User: How can a binder cover a mostly helical site where greasy side chains lie among charged ones? The target is an ANTAR domain-containing protein from Mycobacteriaceae.

Target sequence: MTLTLAGADQASRKTPATSTTDTERLQREVAQLRDKLAGQPVIEQAKGMLMQTFGLSSEQAFDVLRVLSQDSNVRLRRVACCVVDYWTRCGPRPDFDAAAEFLQTLRTGLRATVGDH

Starting binder: MRRERIEALIEEEFRRADRDYEEARRRGLSEQQFYIGALLLLMLALERRFGLRDEDLREVAAIAKEIYRRRRAR

The two are predicted to dock like this:
């Protein structure tokens, strides 16, 4: 059987494995991983601070960050930065009043951030 | 929101937390630290549902502190 009509040879010449398309795809993937890695440290810092201060599990601490991000329409990395900044300035205080102060201060800081996209 | 409803929500959240406290204790968390975490999660959920103001958050925290102290007193 000869299928030379479209050059779609069924022996299917492999496009060279290192085609430009494959290279562009890998470059995009590397860039995405680099962006993810660049944001990961501050997110882990914020989780650790929540876990240590409020006795949350790792999953609960992440959920706090995620909900704050969703409710404020601020990126998760940005929320984590705000959390780290709060604890750096104010220090952790594990008491009932400090939990309310944390949320109040964070809401104010995140509201100021919304205009930046 | 009425105080009685806030108290009921906190009591239910602390009852739920009671079921998980044994594991938290094994991890070395203090009892108070664990219930403050439960309060934080509750306040976040209430804020999402009702849009609590700063005064409301302080009130919820104050009520939670009172309930926690009562639970420890025998």

Reply: The 74-residue minibinder must bury hydrophobic surface without stranding polar groups. All structures and effects on binding here are a model's predictions, presumably reasonable guesses, and none is measured. Each mutant is compared with the parent, the best design so far.

User: The binder's Leu39, in helix 2, rests on target Phe96. Is Leu39Phe predicted to harm or help the complex?

Reply: Help, so this becomes the parent. Phe39 also reaches target Ala99, and the binder's Phe14 and Ala61 now meet Phe96. The ring probably fills out a hydrophobic cradle around it.

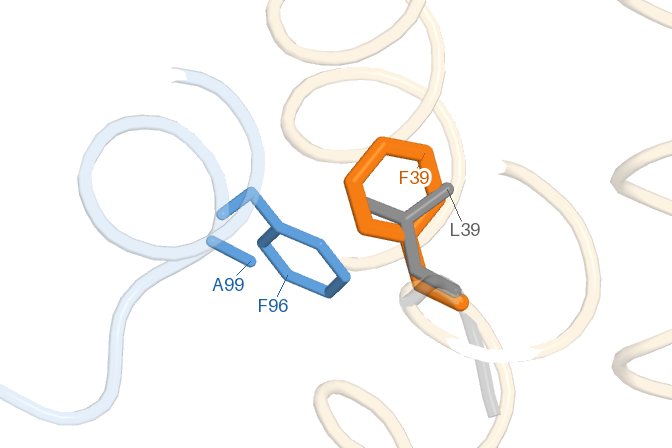
Leu39Phe beside target Phe96 and Ala99, with the old side chain gray, the new orange and target residues blue. Throughout, dashed lines are the polar contacts of just the one model drawn; the text follows the consensus of the predictions, so the two can differ.

User: Phe39 and helix 3's Ala64 both touch target Phe96. Can Phe39Tyr/Ala64Gly be expected to benefit engagement?

Reply: No, it is predicted to be very detrimental. Tyr39 keeps its contacts, but Gly64 hardly reaches Phe96. Burying a hydroxyl or removing a helix-stabilizing methyl could be responsible.

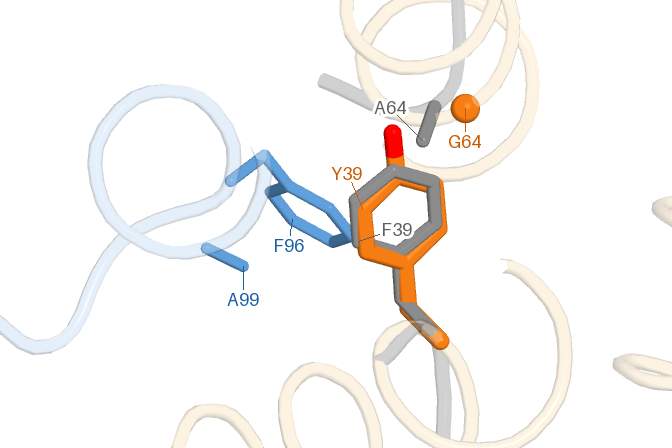
Phe39Tyr/Ala64Gly with target Phe96 and Ala99.

User: Gln33, in helix 2, hydrogen-bonds to the backbone of target Gln52. Will Gln33Arg strengthen modelled binding?

Reply: No, it stays about as strong, and the parent stands. Arg33 keeps that bond and adds packing on target Thr53 and Pro94, apparently worth little here.

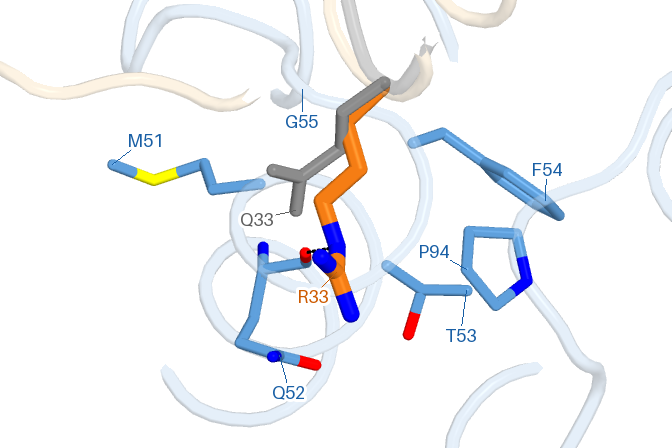
Gln33Arg near target Gln52, Thr53 and Pro94.

User: In helix 2, Gly37 makes a backbone hydrogen bond with target Phe54, and Glu47 a salt bridge with target Arg107. Helix 3's Ala61 touches Phe96. Is predicted binding lower or higher after Gly37Leu/Glu47Ala/Ala61Trp?

Reply: Far lower. The model finds no reliable placement for the binder. Bulk at two snug positions may prevent docking, but no single edit can be blamed.

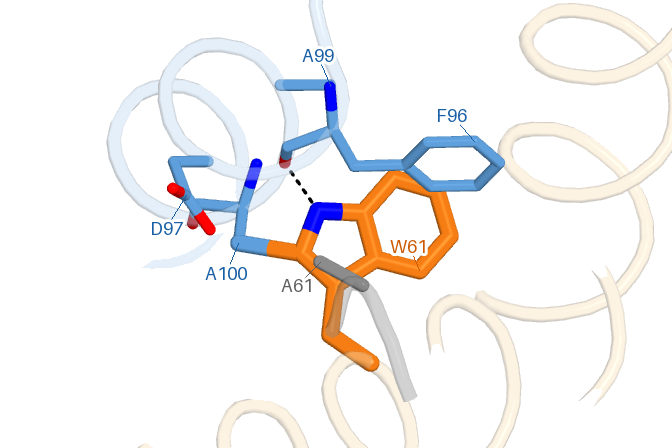
Ala61Trp with target Phe96, Asp97, Ala99 and Ala100.

User: Gln33 bonds to target Gln52, helix 2's Leu44 contacts target Val64 and Leu103, and helix 3's Asp54 meets target Gln104. Is Gln33Asn/Leu44Gly/Asp54Ile computed to be harmful or helpful?

Reply: Very harmful. Asn33 bonds to the target's Thr53 backbone instead, Ile54 still meets Gln104, and Gly37 loses its backbone bond. Gly44 gives up leucine's packing, plausibly leaving a cavity, though its share is uncertain.

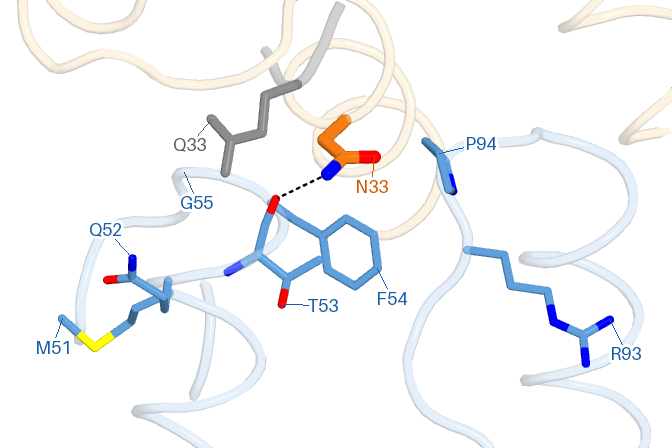
Gln33Asn near target Gln52, Thr53 and Pro94.

User: Ser30, in a binder loop, has no steady target contact. Can Ser30Pro be regarded as beneficial in the model?

Reply: No, it is detrimental. Pro30 makes no contact either, but the binder's Gln33 gains contacts while its Gln32 loses a hydrogen bond to the target's Pro94 backbone. Proline may reshape the entry to helix 2.

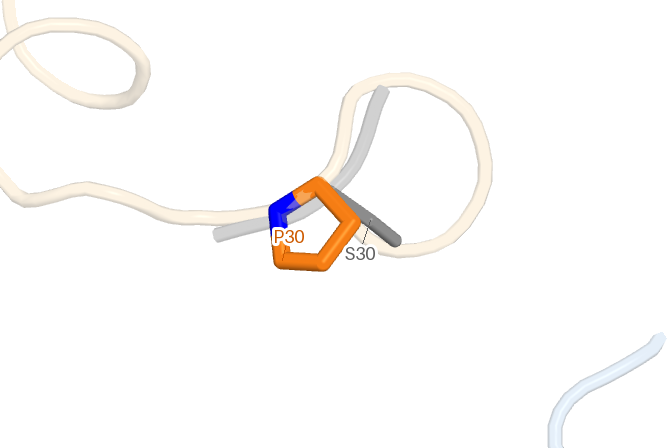
Ser30Pro, with no target residue close enough to draw.

User: Arg58, in helix 3, grazes target Gln104. Will Arg58Ile let the binder engage more strongly?

Reply: No, less strongly, by prediction. Ile58 packs against target Ala100, so contacts alone do not explain the loss. This edge may prefer a long polar side chain.

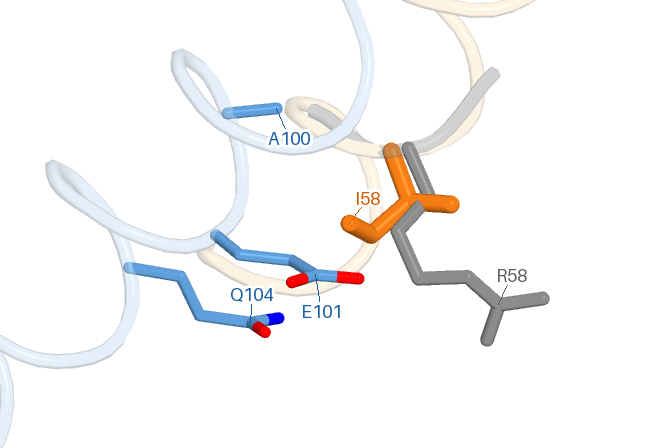
Arg58Ile with target Ala100, Glu101 and Gln104.

User: Arg69, in helix 3, makes no lasting target contact. Is computed binding lower or higher after Arg69Glu?

Reply: Essentially the same, so the parent stays. Glu69 also makes none. The binder's Lys65 loses its salt bridge to target Asp97, suggesting that pair is dispensable.

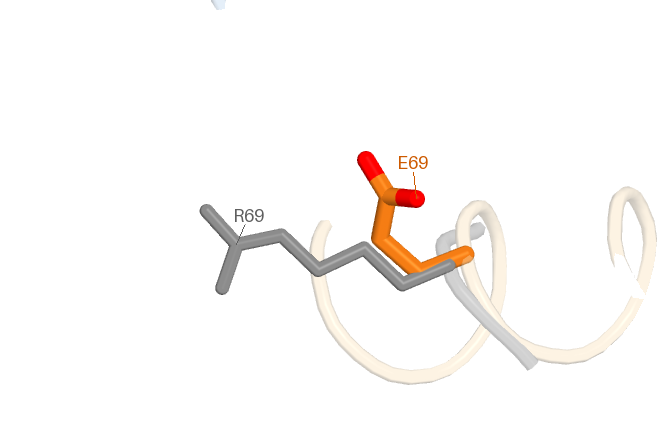
Arg69Glu, with no target residue near enough to show.

User: Leu44 contacts target Val64 and Leu103, Glu47 pairs with target Arg107, and helix 3's Arg72 has no steady partner. Does Leu44Met/Glu47Gln/Arg72Leu harm or help the modelled complex?

Reply: It helps, and all three edits carry forward. Met44 adds target Val67 and Leu68, Gln47 hydrogen-bonds to Arg107, and Leu72 stays clear. The binder's Asp54 gains a salt bridge to target Arg111. Flexible methionine may fill the hydrophobic patch better, but the credit cannot be divided.

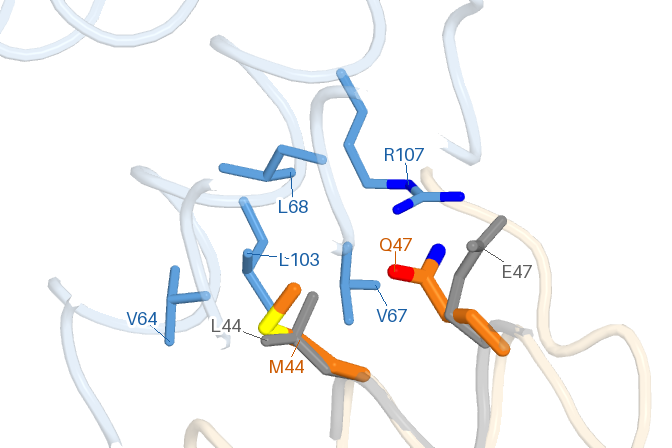
Leu44Met/Glu47Gln with target Val64, Val67, Leu68, Leu103 and Arg107.

User: Helix 1's Phe14 touches target Phe96. Helix 2's Arg48 and helix 3's Arg58 now form salt bridges with target Asp71 and Glu101, respectively. Is Phe14Leu/Arg48Lys/Arg58Lys expected to be beneficial?

Reply: No, it looks inconsequential and is dropped. Leu14 leaves Phe96 and both bridges vanish, though Lys48 lies on target Val67. New contacts, including a hydrogen bond from binder Gln47 to Asp71, may compensate.

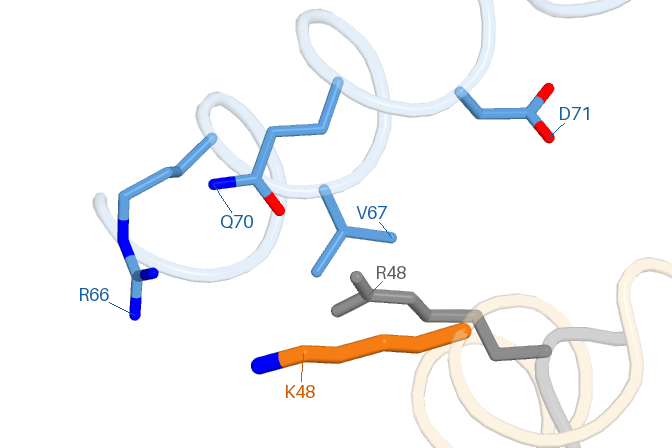
Arg48Lys with target Arg66, Val67, Gln70 and Asp71.

User: The loop's Leu29 rests on target Gly55, and helix 3's Leu57 on target Ala100, Leu103 and Gln104. Will Leu29His/Leu57Val strengthen predicted engagement?

Reply: No, it weakens it. His29 loses contact. Val57 keeps its partners, but the binder's Met43 and Met44 shed some, so the shorter side chain may disturb nearby packing. Either edit could matter.

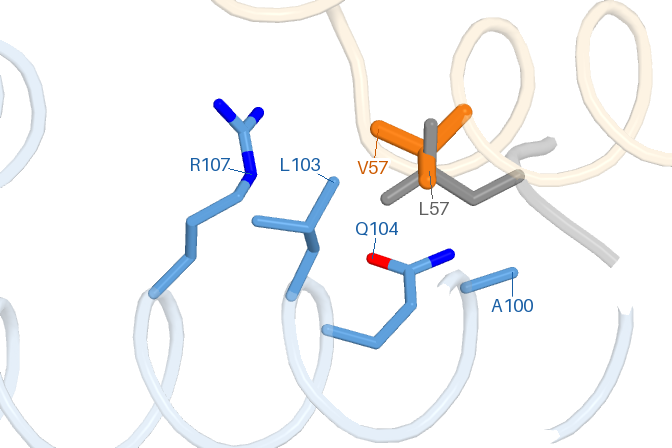
Leu57Val with target Ala100, Leu103, Gln104 and Arg107.

User: Gln33 touches target Gln52 and Gly55, and helix 3's Tyr68 lies against target Phe96. Is modelled binding lower or higher after Gln33Arg/Tyr68Trp?

Reply: Higher, making this the parent. Arg33 again keeps the backbone bond and reaches Thr53 and Pro94, while Trp68 stays on Phe96. Since Gln33Arg alone was neutral in an earlier parent, tryptophan's broader ring is the likelier cause, though it is never tried alone.

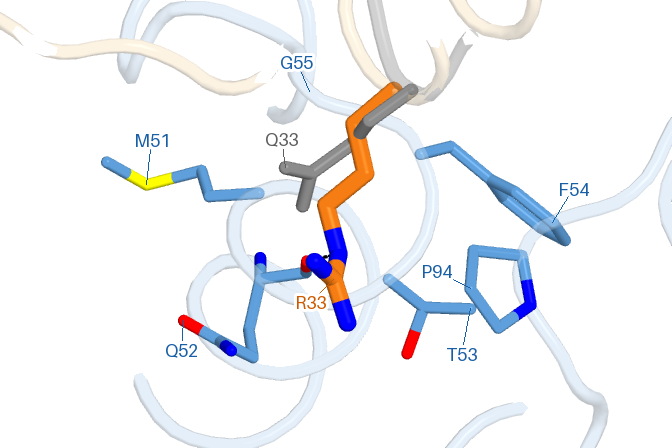
Gln33Arg beside target Gln52, Thr53, Gly55 and Pro94.

User: Gln47 leans on target Arg107, and Ala61 on target Phe96. Is Gln47Phe/Ala61Lys predicted to be harmful or helpful?

Reply: Very harmful. Phe47 adds target Val67 and Lys61 forms a salt bridge with target Asp97, yet the binder's Met43 and Met44 lose contacts. The larger side chains may wedge the surfaces apart.

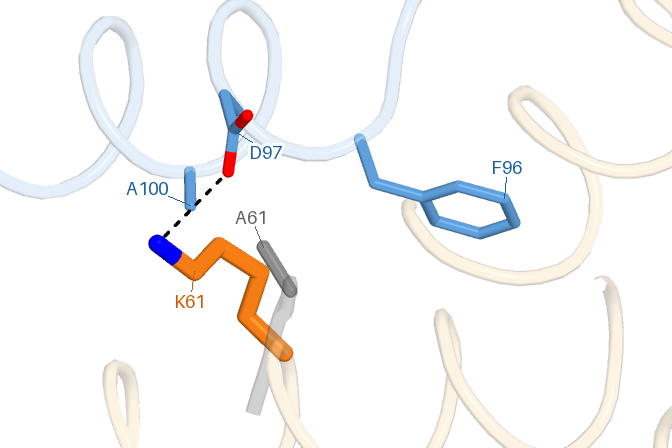
Ala61Lys with target Phe96, Asp97 and Ala100.

User: Arg15, in helix 1, has no steady target partner. Can Arg15Glu be expected to benefit engagement?

Reply: No, the prediction barely moves, and the parent stays. Glu15 makes no contact either, which probably explains why reversing the charge is tolerated.

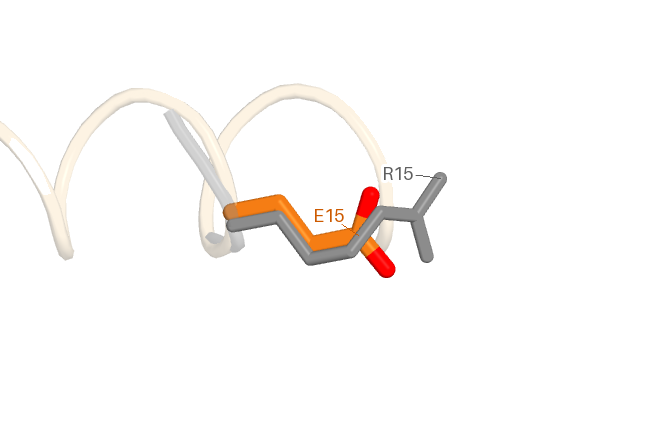
Arg15Glu, with no target residue within drawing range.

User: Arg33 bonds to the target's Gln52 backbone, Arg48 pairs with target Asp71, and Ala64 touches target Phe96. Will Arg33Met/Arg48His/Ala64Ser give stronger computed binding?

Reply: No, far weaker. Met33 lies on target Phe54 and Gly55 without that bond, His48 hydrogen-bonds to Asp71, and Ser64 puts a polar side chain against Phe96. Any of these might contribute.

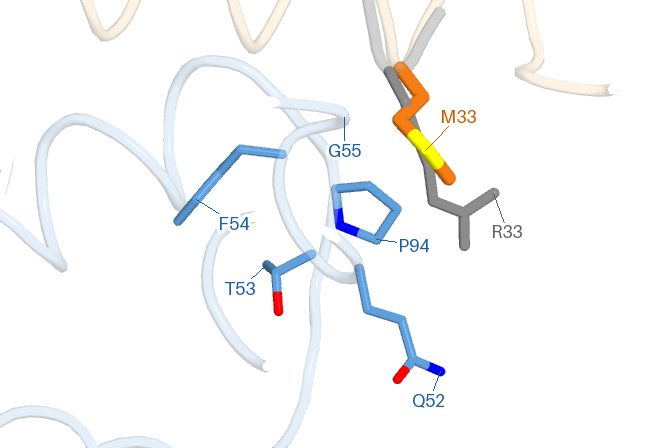
Arg33Met with target Gln52, Thr53, Phe54, Gly55 and Pro94.

User: Arg48 pairs with target Asp71, Asp54 with target Arg111, and Ala64 sits against target Phe96. Is predicted binding lower or higher after Arg48Tyr/Asp54His/Ala64Lys?

Reply: Far lower. Tyr48 and His54 keep touching the target but lose those salt bridges. Lys64 meets Phe96 while the binder's Phe14 and Ala61 leave it, suggesting crowding, although the edits are not separated.

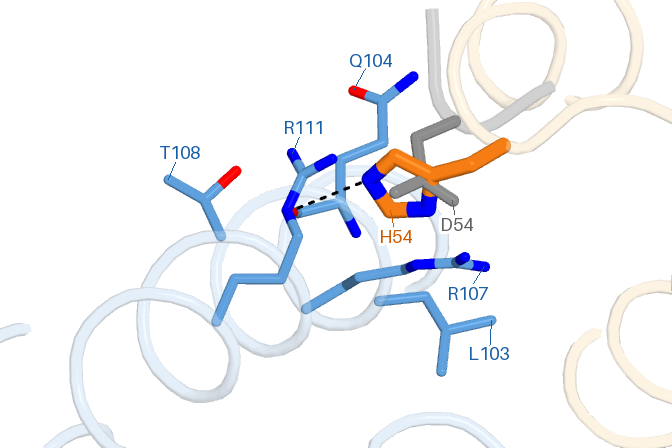
Asp54His near target Gln104, Arg107 and Arg111.

User: Which design is best overall?

Reply: The one carrying Gln33Arg/Leu39Phe/Leu44Met/Glu47Gln/Tyr68Trp/Arg72Leu. It is predicted to bind far better than the start, with a confidently modelled interface.

Final binder: MRRERIEALIEEEFRRADRDYEEARRRGLSEQRFYIGAFLLLMMALQRRFGLRDEDLREVAAIAKEIWRRRLAR

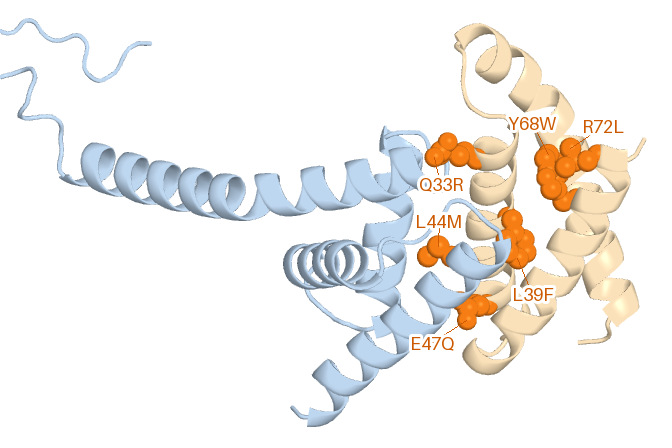
The final complex, target pale blue and binder pale orange, with side chains that differ from the start as orange spheres.

User: What does this target want from a binder?

Reply: The predictions favor enclosing target Phe96 with aromatics at binder positions 39 and 68 and alanines at 61 and 64. They also favor hydrophobic binder residues Ile36, Leu40, Met43, Met44 and Leu57 across the surface formed by target Phe54, Val64, Val67, Leu68 and Leu103, with binder Gly37 close against the target backbone.

At the rim, they favor polar binder residues: a hydrogen-bond donor at 33, glutamine at 47, aspartate at 54, and arginine or lysine at 48 and 58. Charge at 15 and 69 seems unimportant.

They argue against proline at 30, isoleucine at 58, bulk at 37 or 61, shrinking 44 or 57, and replacing Ala64, though all but the first two warnings rest on combined edits.